# Substitutions in a minibinder against the Clp protease proteolytic subunit

The target is a bacterial ATP-dependent Clp protease proteolytic subunit.

Target sequence: MKLPFWNFAKNEENEEEIELRIDGDIAMDDDFWSMLFGIENVTPKGFMADLSQYKGKDINVWINSYGGDVYAASRIYTALKEHQGKVKVKVDGVAISAASVIAMAGDEILMSPTSILMIHNPWGNFQGEAKDLRHGADVLDEVKDTIINAYQLKTGKSRAKISQMMDEETWMSAKKAVSEGFVDGMLYTQDKEETDTEPIENSFMFSRFAIQNSVNDKTRDFITQYNKRFKEVHKDEEKIKLLKSKLALECEL

Starting binder sequence: MLSEEELKEILEKLAEVLSEDGHHVIVFPYRTSKDGREYVAITVIDKDGDLEVQKILLEEFERRVS

The two are predicted to dock like this:
Amino acid sequence: MKLPFWNFAKNEENEEEIELRIDGDIAMDDDFWSMLFGIENVTPKGFMADLSQYKGKDINVWINSYGGDVYAASRIYTALKEHQGKVKVKVDGVAISAASVIAMAGDEILMSPTSILMIHNPWGNFQGEAKDLRHGADVLDEVKDTIINAYQLKTGKSRAKISQMMDEETWMSAKKAVSEGFVDGMLYTQDKEETDTEPIENSFMFSRFAIQNSVNDKTRDFITQYNKRFKEVHKDEEKIKLLKSKLALECEL
Amino acid sequence: MLSEEELKEILEKLAEVLSEDGHHVIVFPYRTSKDGREYVAITVIDKDGDLEVQKILLEEFERRVS
């Protein structure tokens, strides 16, 4: 049986706080009986049952997820918004796509300085006659509208601006997510000295190009060394096989 | 093609190789809504907290590491 993508635990330092971890792929739990009887399991029953145990308690939600099922994410978002207690979201890796929707449920939303947020459109595969394809498009538009509600509630941005950011597939560092209004601050921040100065735009451009070039060169080198290691393993295996064949022939003679 | 476990291991190793002092690198597959295809996202947060993202089609990456 597959482990759920969520886990609840008591905070070791404050038992009145609950730690909820959302890690990996956000999936709907389809079981044999749901498929057999045609019952759509649109919510993780375990998640809702677990959350209800902690009514009145504050919850720290840790997120490291590349996304998944947007309907499951929408249900989790709503459940966290309805929760009686403070919900604090903490992104400690990535909150991509559907996971970023869950992140918007926090009363306070914080990102680790090295974490990443990304928003984009819902997507899907549809088959059928033209009317079925158009219906699929209408469904995606309605889902997008629901997702925009979550982002708009947090950021105060216009629906058109949020839609544009989703169309563009907007990637955000913790810094950018704060400045765009998607999160409230960074985890582990400390006051900076009084000399906070904005970097020069030209210096920023050089840094980005330098990083791009370094990534490209190192990725190429990595692939080369990986393939070399694979070829050396195969060469050694062939050499050993040849040596074993020679030894066996000599023993027979 | 690579299994999910093999892909995860290779991408974690690539992230380690790409990491430098003051830079944090996360490498993972994701599916973009723009064309519904899977990409390898190479994400770099530099020492100043600025993000750079590079993308490689997953099928192209897998072809290169064979």

All structures and effects on binding described here are computed, and none has been measured.

## Trial 1: Leu14 to isoleucine, Ile42 to leucine

The starting binder, as the first working design, receives isoleucine in place of Leu14 and leucine in place of Ile42. Leu14 rests against target Thr219 and Phe222, and Ile42 against target Val215. The model predicts greatly impaired binding, and the pair is dropped. The variant cannot be placed reliably. Both substitutions preserve size and hydrophobicity, so side-chain shape probably matters at one or both sites.

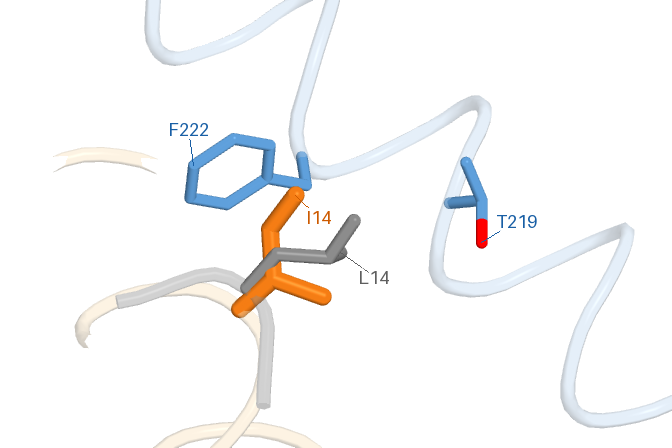
Isoleucine (orange) in place of binder Leu14 (gray), overlaid on the earlier pose, with target Thr219 and Phe222 (blue). In every panel, a dashed line is a polar contact in that particular model; only those that persist from model to model count as bonds in the text.

## Trial 2: Thr32 to valine

Valine is tried in place of binder Thr32, a first-strand residue hydrogen-bonded to target Glu169. The variant ranks far below the working design in the prediction and is discarded. No dependable binding geometry emerges. Valine resembles threonine in shape but lacks its hydroxyl, suggesting that the hydrogen bond matters.

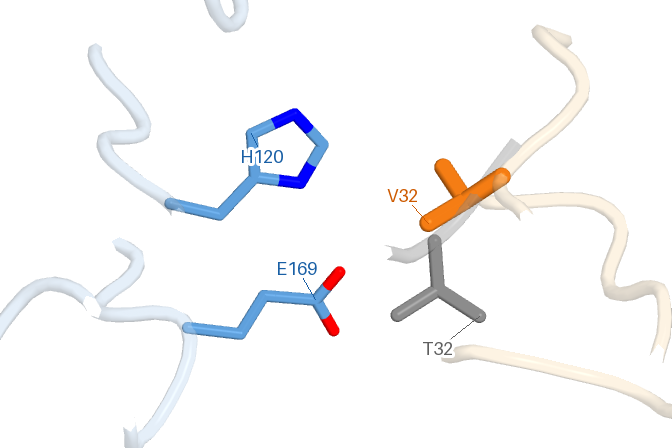
Valine in place of binder Thr32, overlaid on the earlier pose, with target His120 and Glu169.

## Trial 3: Glu38 to leucine

The binder's second strand takes leucine in place of Glu38, which has no persistent target contact. Carrying it, the binder is predicted to interact more strongly than the working design, and Leu38 is carried forward. Leucine makes no persistent contact either, so the contacts do not explain the gain.

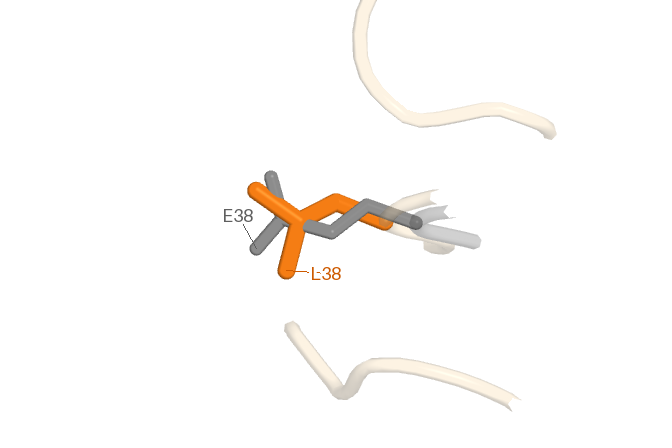
Leucine in place of binder Glu38, with no target residue near enough to draw.

## Trial 4: Leu14 to asparagine, Glu20 to arginine

The binder receives asparagine in place of Leu14, which meets target Thr219 and Phe222, and arginine in place of Glu20, a loop residue salt-bridged to target Lys218. The change severely hurts predicted binding and is not kept. Neither new residue holds a contact, the binder shifts, and its first helix loses further contacts with target Phe222 and Lys218. Lost hydrophobic packing and charge reversal may both contribute.

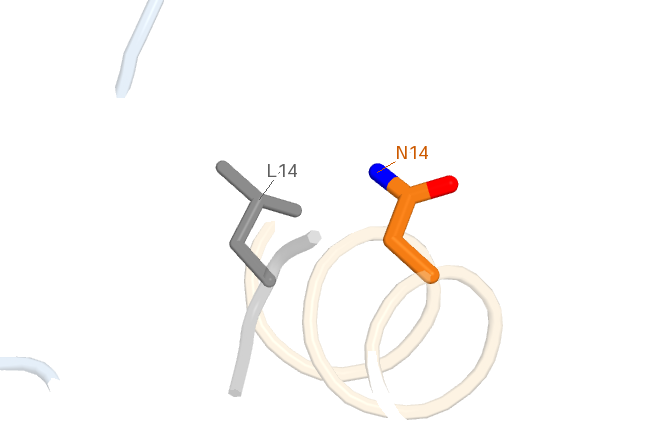
Asparagine in place of binder Leu14, with the old binder overlaid on the new pose and no target residue near enough to draw.

## Trial 5: Ser33 to threonine

Threonine stands in place of Ser33, a binder loop residue that touches target His120, Asn121 and Trp123 and hydrogen-bonds to the first two. Modeling suggests that the binder loses affinity, so Ser33 stays. Threonine keeps these neighbors without the hydrogen bonds, and the binder shifts. The added methyl group may disturb a close fit.

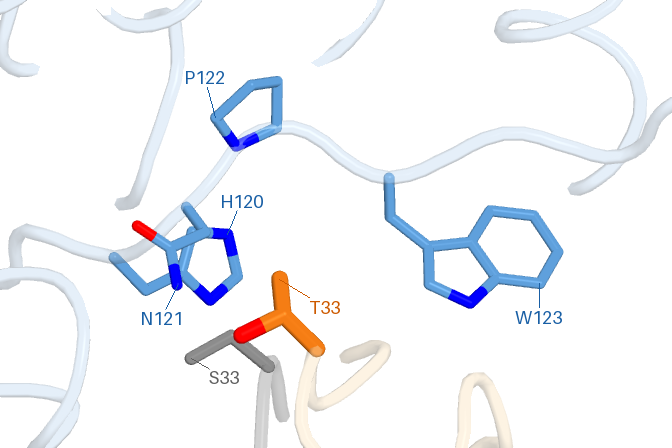
Threonine in place of binder Ser33, with target His120, Asn121, Pro122 and Trp123.

## Trial 6: Pro29 to alanine, Ser66 to isoleucine

The binder takes alanine in place of Pro29, which grazes target Tyr66, and isoleucine in place of terminal Ser66, which grazes target Asn227 and Phe230. The model predicts impaired binding, and neither is retained. Ala29 has no lasting contact, while Ile66 meets target Phe230 and bonds through its backbone to Asn227. Contacts lost elsewhere, with target Ile211 and Ile223, may outweigh these additions.

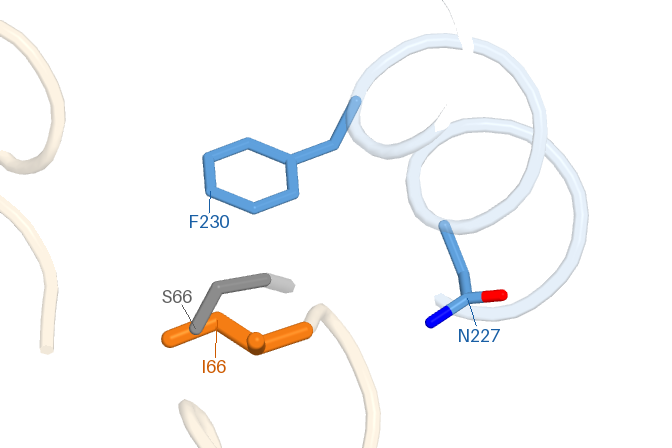
Isoleucine in place of binder Ser66, with target Asn227 and Phe230.

## Trial 7: Ala41 to serine, Glu52 to asparagine

The binder's strands receive serine in place of Ala41 and asparagine in place of Glu52. Ala41 brushes target Trp171; Glu52 forms a salt bridge with target Arg208, touches Ile211 and hydrogen-bonds to Gln212. The computed result is far worse than the working design, which stands. Ser41 still brushes target Trp171, but Asn52 only skims Arg208 and Gln212. Looser packing may be responsible, though neither substitution is tested alone.

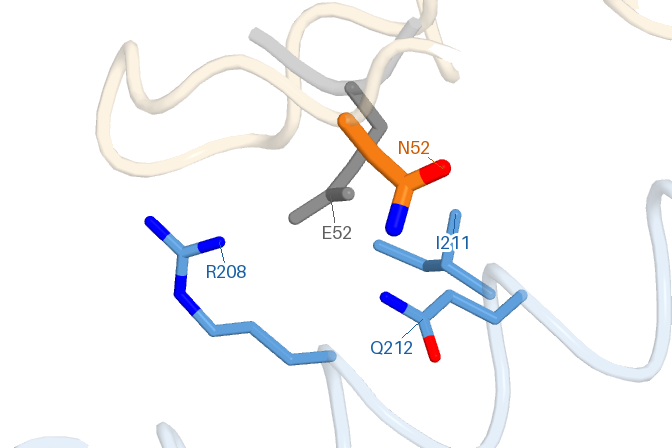
Asparagine in place of binder Glu52, with target Arg208, Ile211 and Gln212.

## Trial 8: Leu18 to phenylalanine, His24 to arginine

This trial puts phenylalanine in place of binder Leu18, which contacts target Val215 and Lys218, and arginine in place of binder His24, which contacts target Thr114. The modeled interaction is much weaker than that of the working design, and both are dropped. The new residues keep the same partners, but the binder moves and loses contacts with target Phe222, Ser173 and Gln212. Added bulk may displace it.

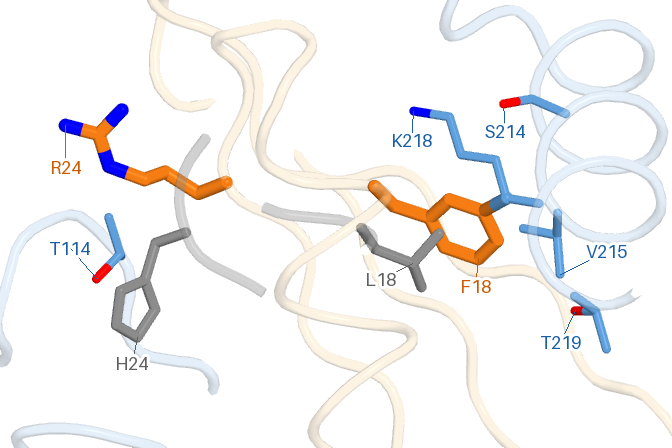
Phenylalanine and arginine in place of binder Leu18 and His24, with target Thr114, Val215 and Lys218.

## Trial 9: Phe28 to tyrosine, Gly49 to asparagine

The binder receives tyrosine in place of Phe28 and asparagine in place of Gly49. Phe28 sits among target Tyr66, Val94, Ile96 and Trp171, and the Gly49 backbone hydrogen-bonds to target Ser173. The change greatly hurts predicted binding and is set aside. With no reliable placement, the cause is uncertain: a hydroxyl may suit the hydrophobic patch poorly, or the backbone may need glycine's flexibility.

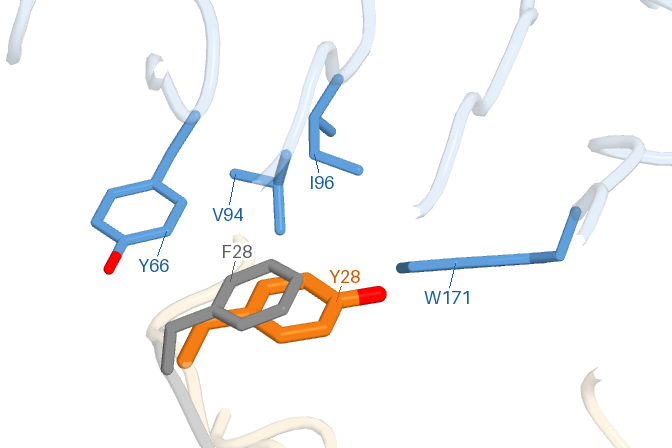
Tyrosine in place of binder Phe28, overlaid on the earlier pose, with target Tyr66, Val94, Ile96 and Trp171.

## Trial 10: Lys13 and Gln54 to arginine

Arginine is tried in place of both binder Lys13, which touches target Phe222 near Arg229, and binder Gln54, which touches target Val215. Modeling suggests that affinity is roughly retained, and the working design is unchanged. Arg13 preserves both the contact and the nearby like charge, while Arg54 lightly touches target Gln212, Val215 and Asn216. Both sites appear to tolerate a long, flexible side chain.

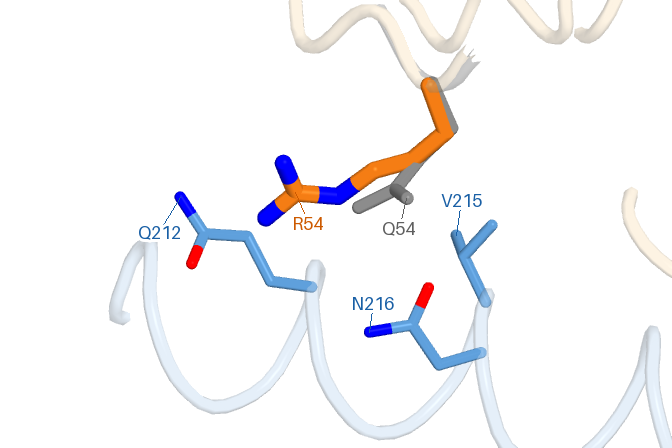
Arginine in place of binder Gln54, with target Gln212, Val215 and Asn216.

## Trial 11: Ser33 to glutamate

Glutamate goes in place of binder Ser33, which lies against target His120, Asn121 and Trp123. The model predicts severely impaired binding, and serine remains. Glu33 hydrogen-bonds to target His120 but loses Trp123 and the bond to the Asn121 backbone; binder Lys34 also loses its bond to target Glu168. Threonine forfeits the same Asn121 bond, suggesting that this site favors serine's small, unbranched side chain.

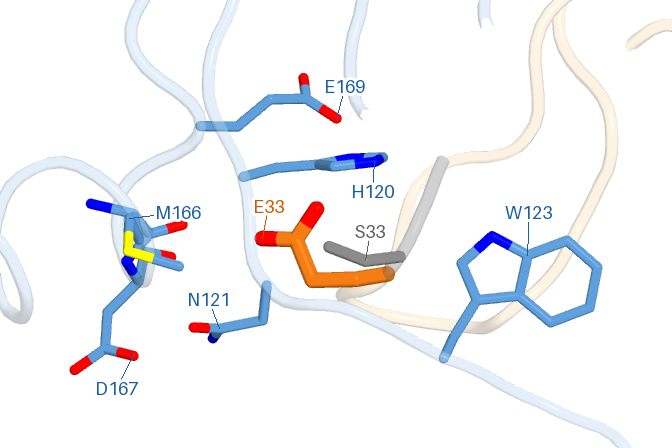
Glutamate in place of binder Ser33, with target residues including His120, Asn121 and Trp123.

## Trial 12: Phe28 to leucine, Val65 to serine

The binder takes leucine in place of Phe28, which contacts target Tyr66, Val94, Ile96 and Trp171, and serine in place of Val65, which contacts target Ile223 and Tyr226. The prediction falls far below the working design, so neither is kept. Leu28 retains its partners except Val94, Ser65 disengages, and the binder shifts. Reduced hydrophobic surface at either site is a plausible cause.

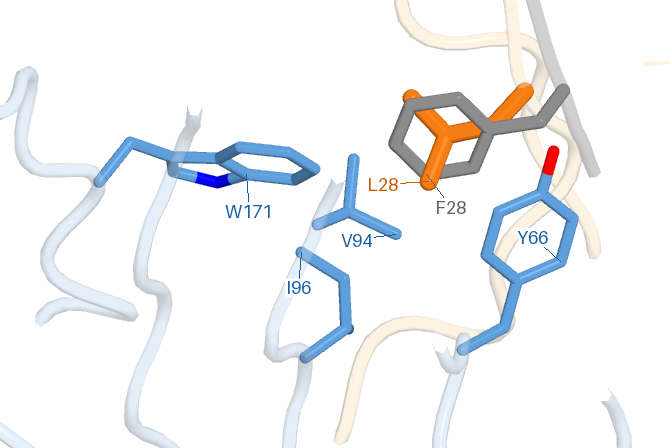
Leucine in place of binder Phe28, with target Tyr66, Val94, Ile96 and Trp171.

## Trial 13: Leu18 to arginine, Tyr30 to serine

The binder receives arginine in place of Leu18 and serine in place of Tyr30. Leu18 meets target Val215 and Lys218, while Tyr30 lies against target Met118 and Trp171 and hydrogen-bonds to Glu169. The predicted interaction is much weaker than that of the working design, and the pair is discarded. The model finds no trustworthy arrangement. Serine probably cannot fill the ring's space, and arginine may be repelled by target Lys218.

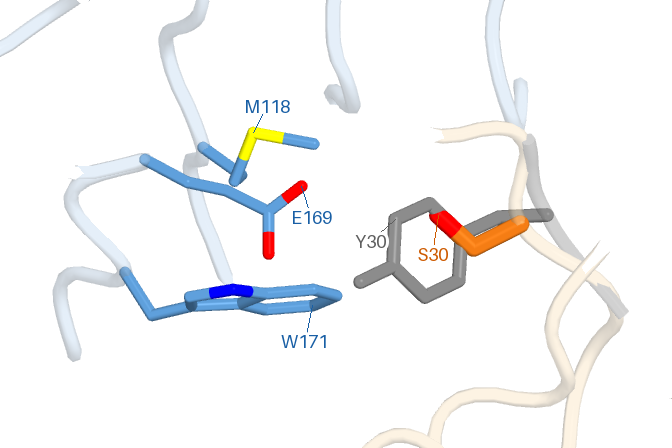
Serine in place of binder Tyr30, overlaid on the earlier pose, with target Met118, Glu169 and Trp171.

## Trial 14: Ile26 to arginine, Glu52 to valine

The binder's strands take arginine in place of Ile26, which touches target Val94, and valine in place of Glu52, which engages target Arg208, Ile211 and Gln212. The change helps predicted binding, and both substitutions join Leu38 in the working design. Arg26 contacts target Gly93 and Val94 and hydrogen-bonds to the Thr114 backbone. Val52 rests against target Arg208 and Ile211, while binder Phe28 loses target Val94 and Ile96. The gain may come from the new hydrogen bond, from valine's suitability for a strand, or both. The salt bridge is dispensable here, so its loss alone may not explain trial 7.

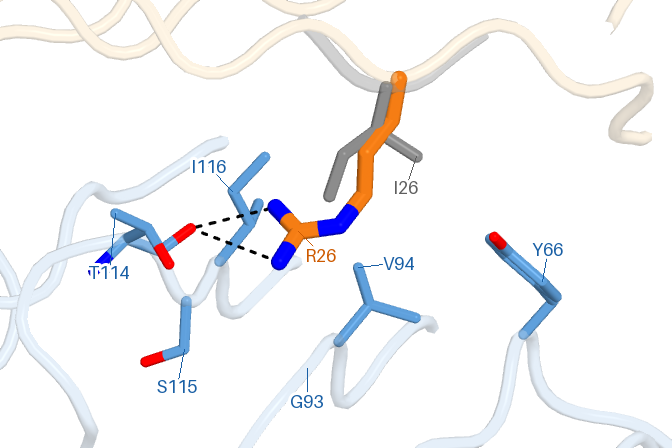
Arginine in place of binder Ile26, with target residues including Gly93, Val94 and Thr114.

## Trial 15: Phe61 to tyrosine

The binder's second helix receives tyrosine in place of Phe61, which leans on target Ile223. Modeling suggests a large loss of affinity, and Phe61 stays. Tyr61 has no stable contact, the binder shifts, and its Arg64 and Val65 also leave target Ile223. The added hydroxyl is probably poorly accommodated in this nonpolar setting.

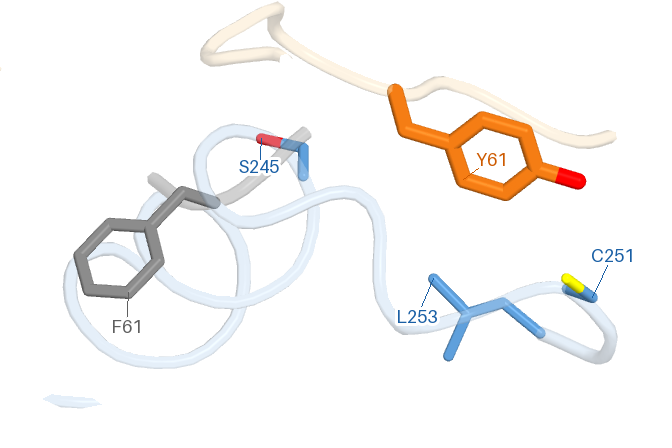
Tyrosine in place of binder Phe61, with the old binder overlaid on the new pose and target Ser245, Cys251 and Leu253 drawn.

## Trial 16: Tyr30 to lysine, Lys55 to threonine

The binder takes lysine in place of Tyr30, which contacts target Met118, Glu169 and Trp171, and threonine in place of Lys55, which is salt-bridged to target Glu169. The model predicts greatly impaired binding, and neither is adopted. The variant's placement is uncertain. Losing the aromatic ring, the salt bridge or both may be the cause.

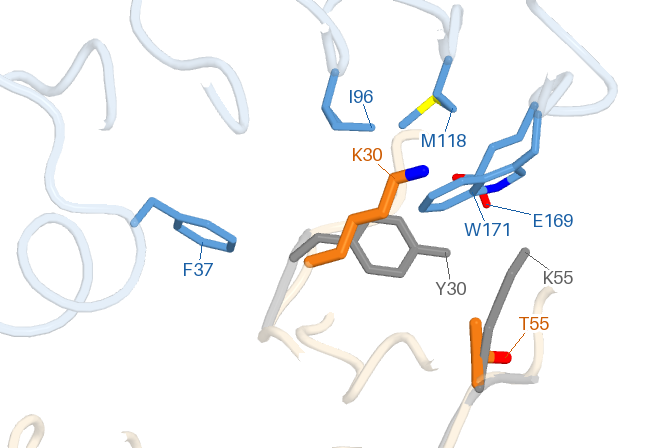
Lysine and threonine in place of binder Tyr30 and Lys55, overlaid on the earlier pose, with target residues including Met118, Glu169 and Trp171.

## The design with Arg26, Leu38 and Val52

The best design overall comes from trial 14. It is predicted to bind far better than the starting binder, with a confidently modeled interface.

Final binder sequence: MLSEEELKEILEKLAEVLSEDGHHVRVFPYRTSKDGRLYVAITVIDKDGDLVVQKILLEEFERRVS

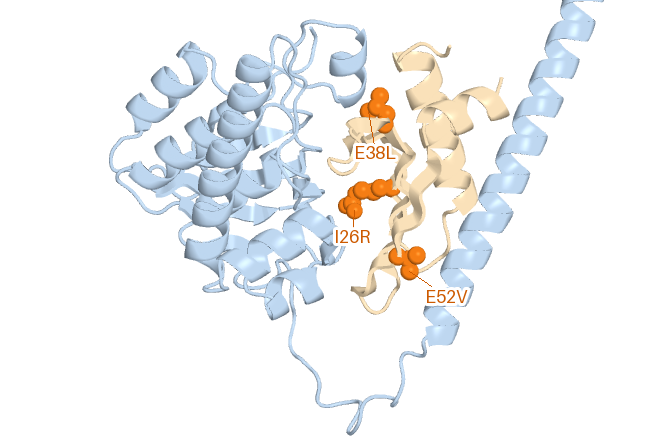
The final complex, with the target pale blue, the binder pale orange, and binder Arg26, Leu38 and Val52 as orange spheres.

The predictions favor hydrophobic binder residues along the target helix spanning Ile211 to Tyr226: Leu14, Leu18, Ile42, Phe61 and Val65. Around target Trp171 and Glu169, they favor the binder's aromatic Phe28 and Tyr30, the Thr32 hydroxyl and positively charged Lys55, with small Ser33 beside target Asn121. Arg26 and Val52 are favored as a pair, and Leu38 for reasons the contacts do not reveal. Only binder positions 32, 33, 38 and 61 are tested singly, so the other preferences are less certain.

The predictions disfavor a hydroxyl on binder Phe61, removal of the Thr32 hydroxyl and enlargement of Ser33. More tentatively, they disfavor making the binder's hydrophobic contact residues smaller, bulkier or more polar, Arg26 being an exception, and reversing the charge that faces target Lys218.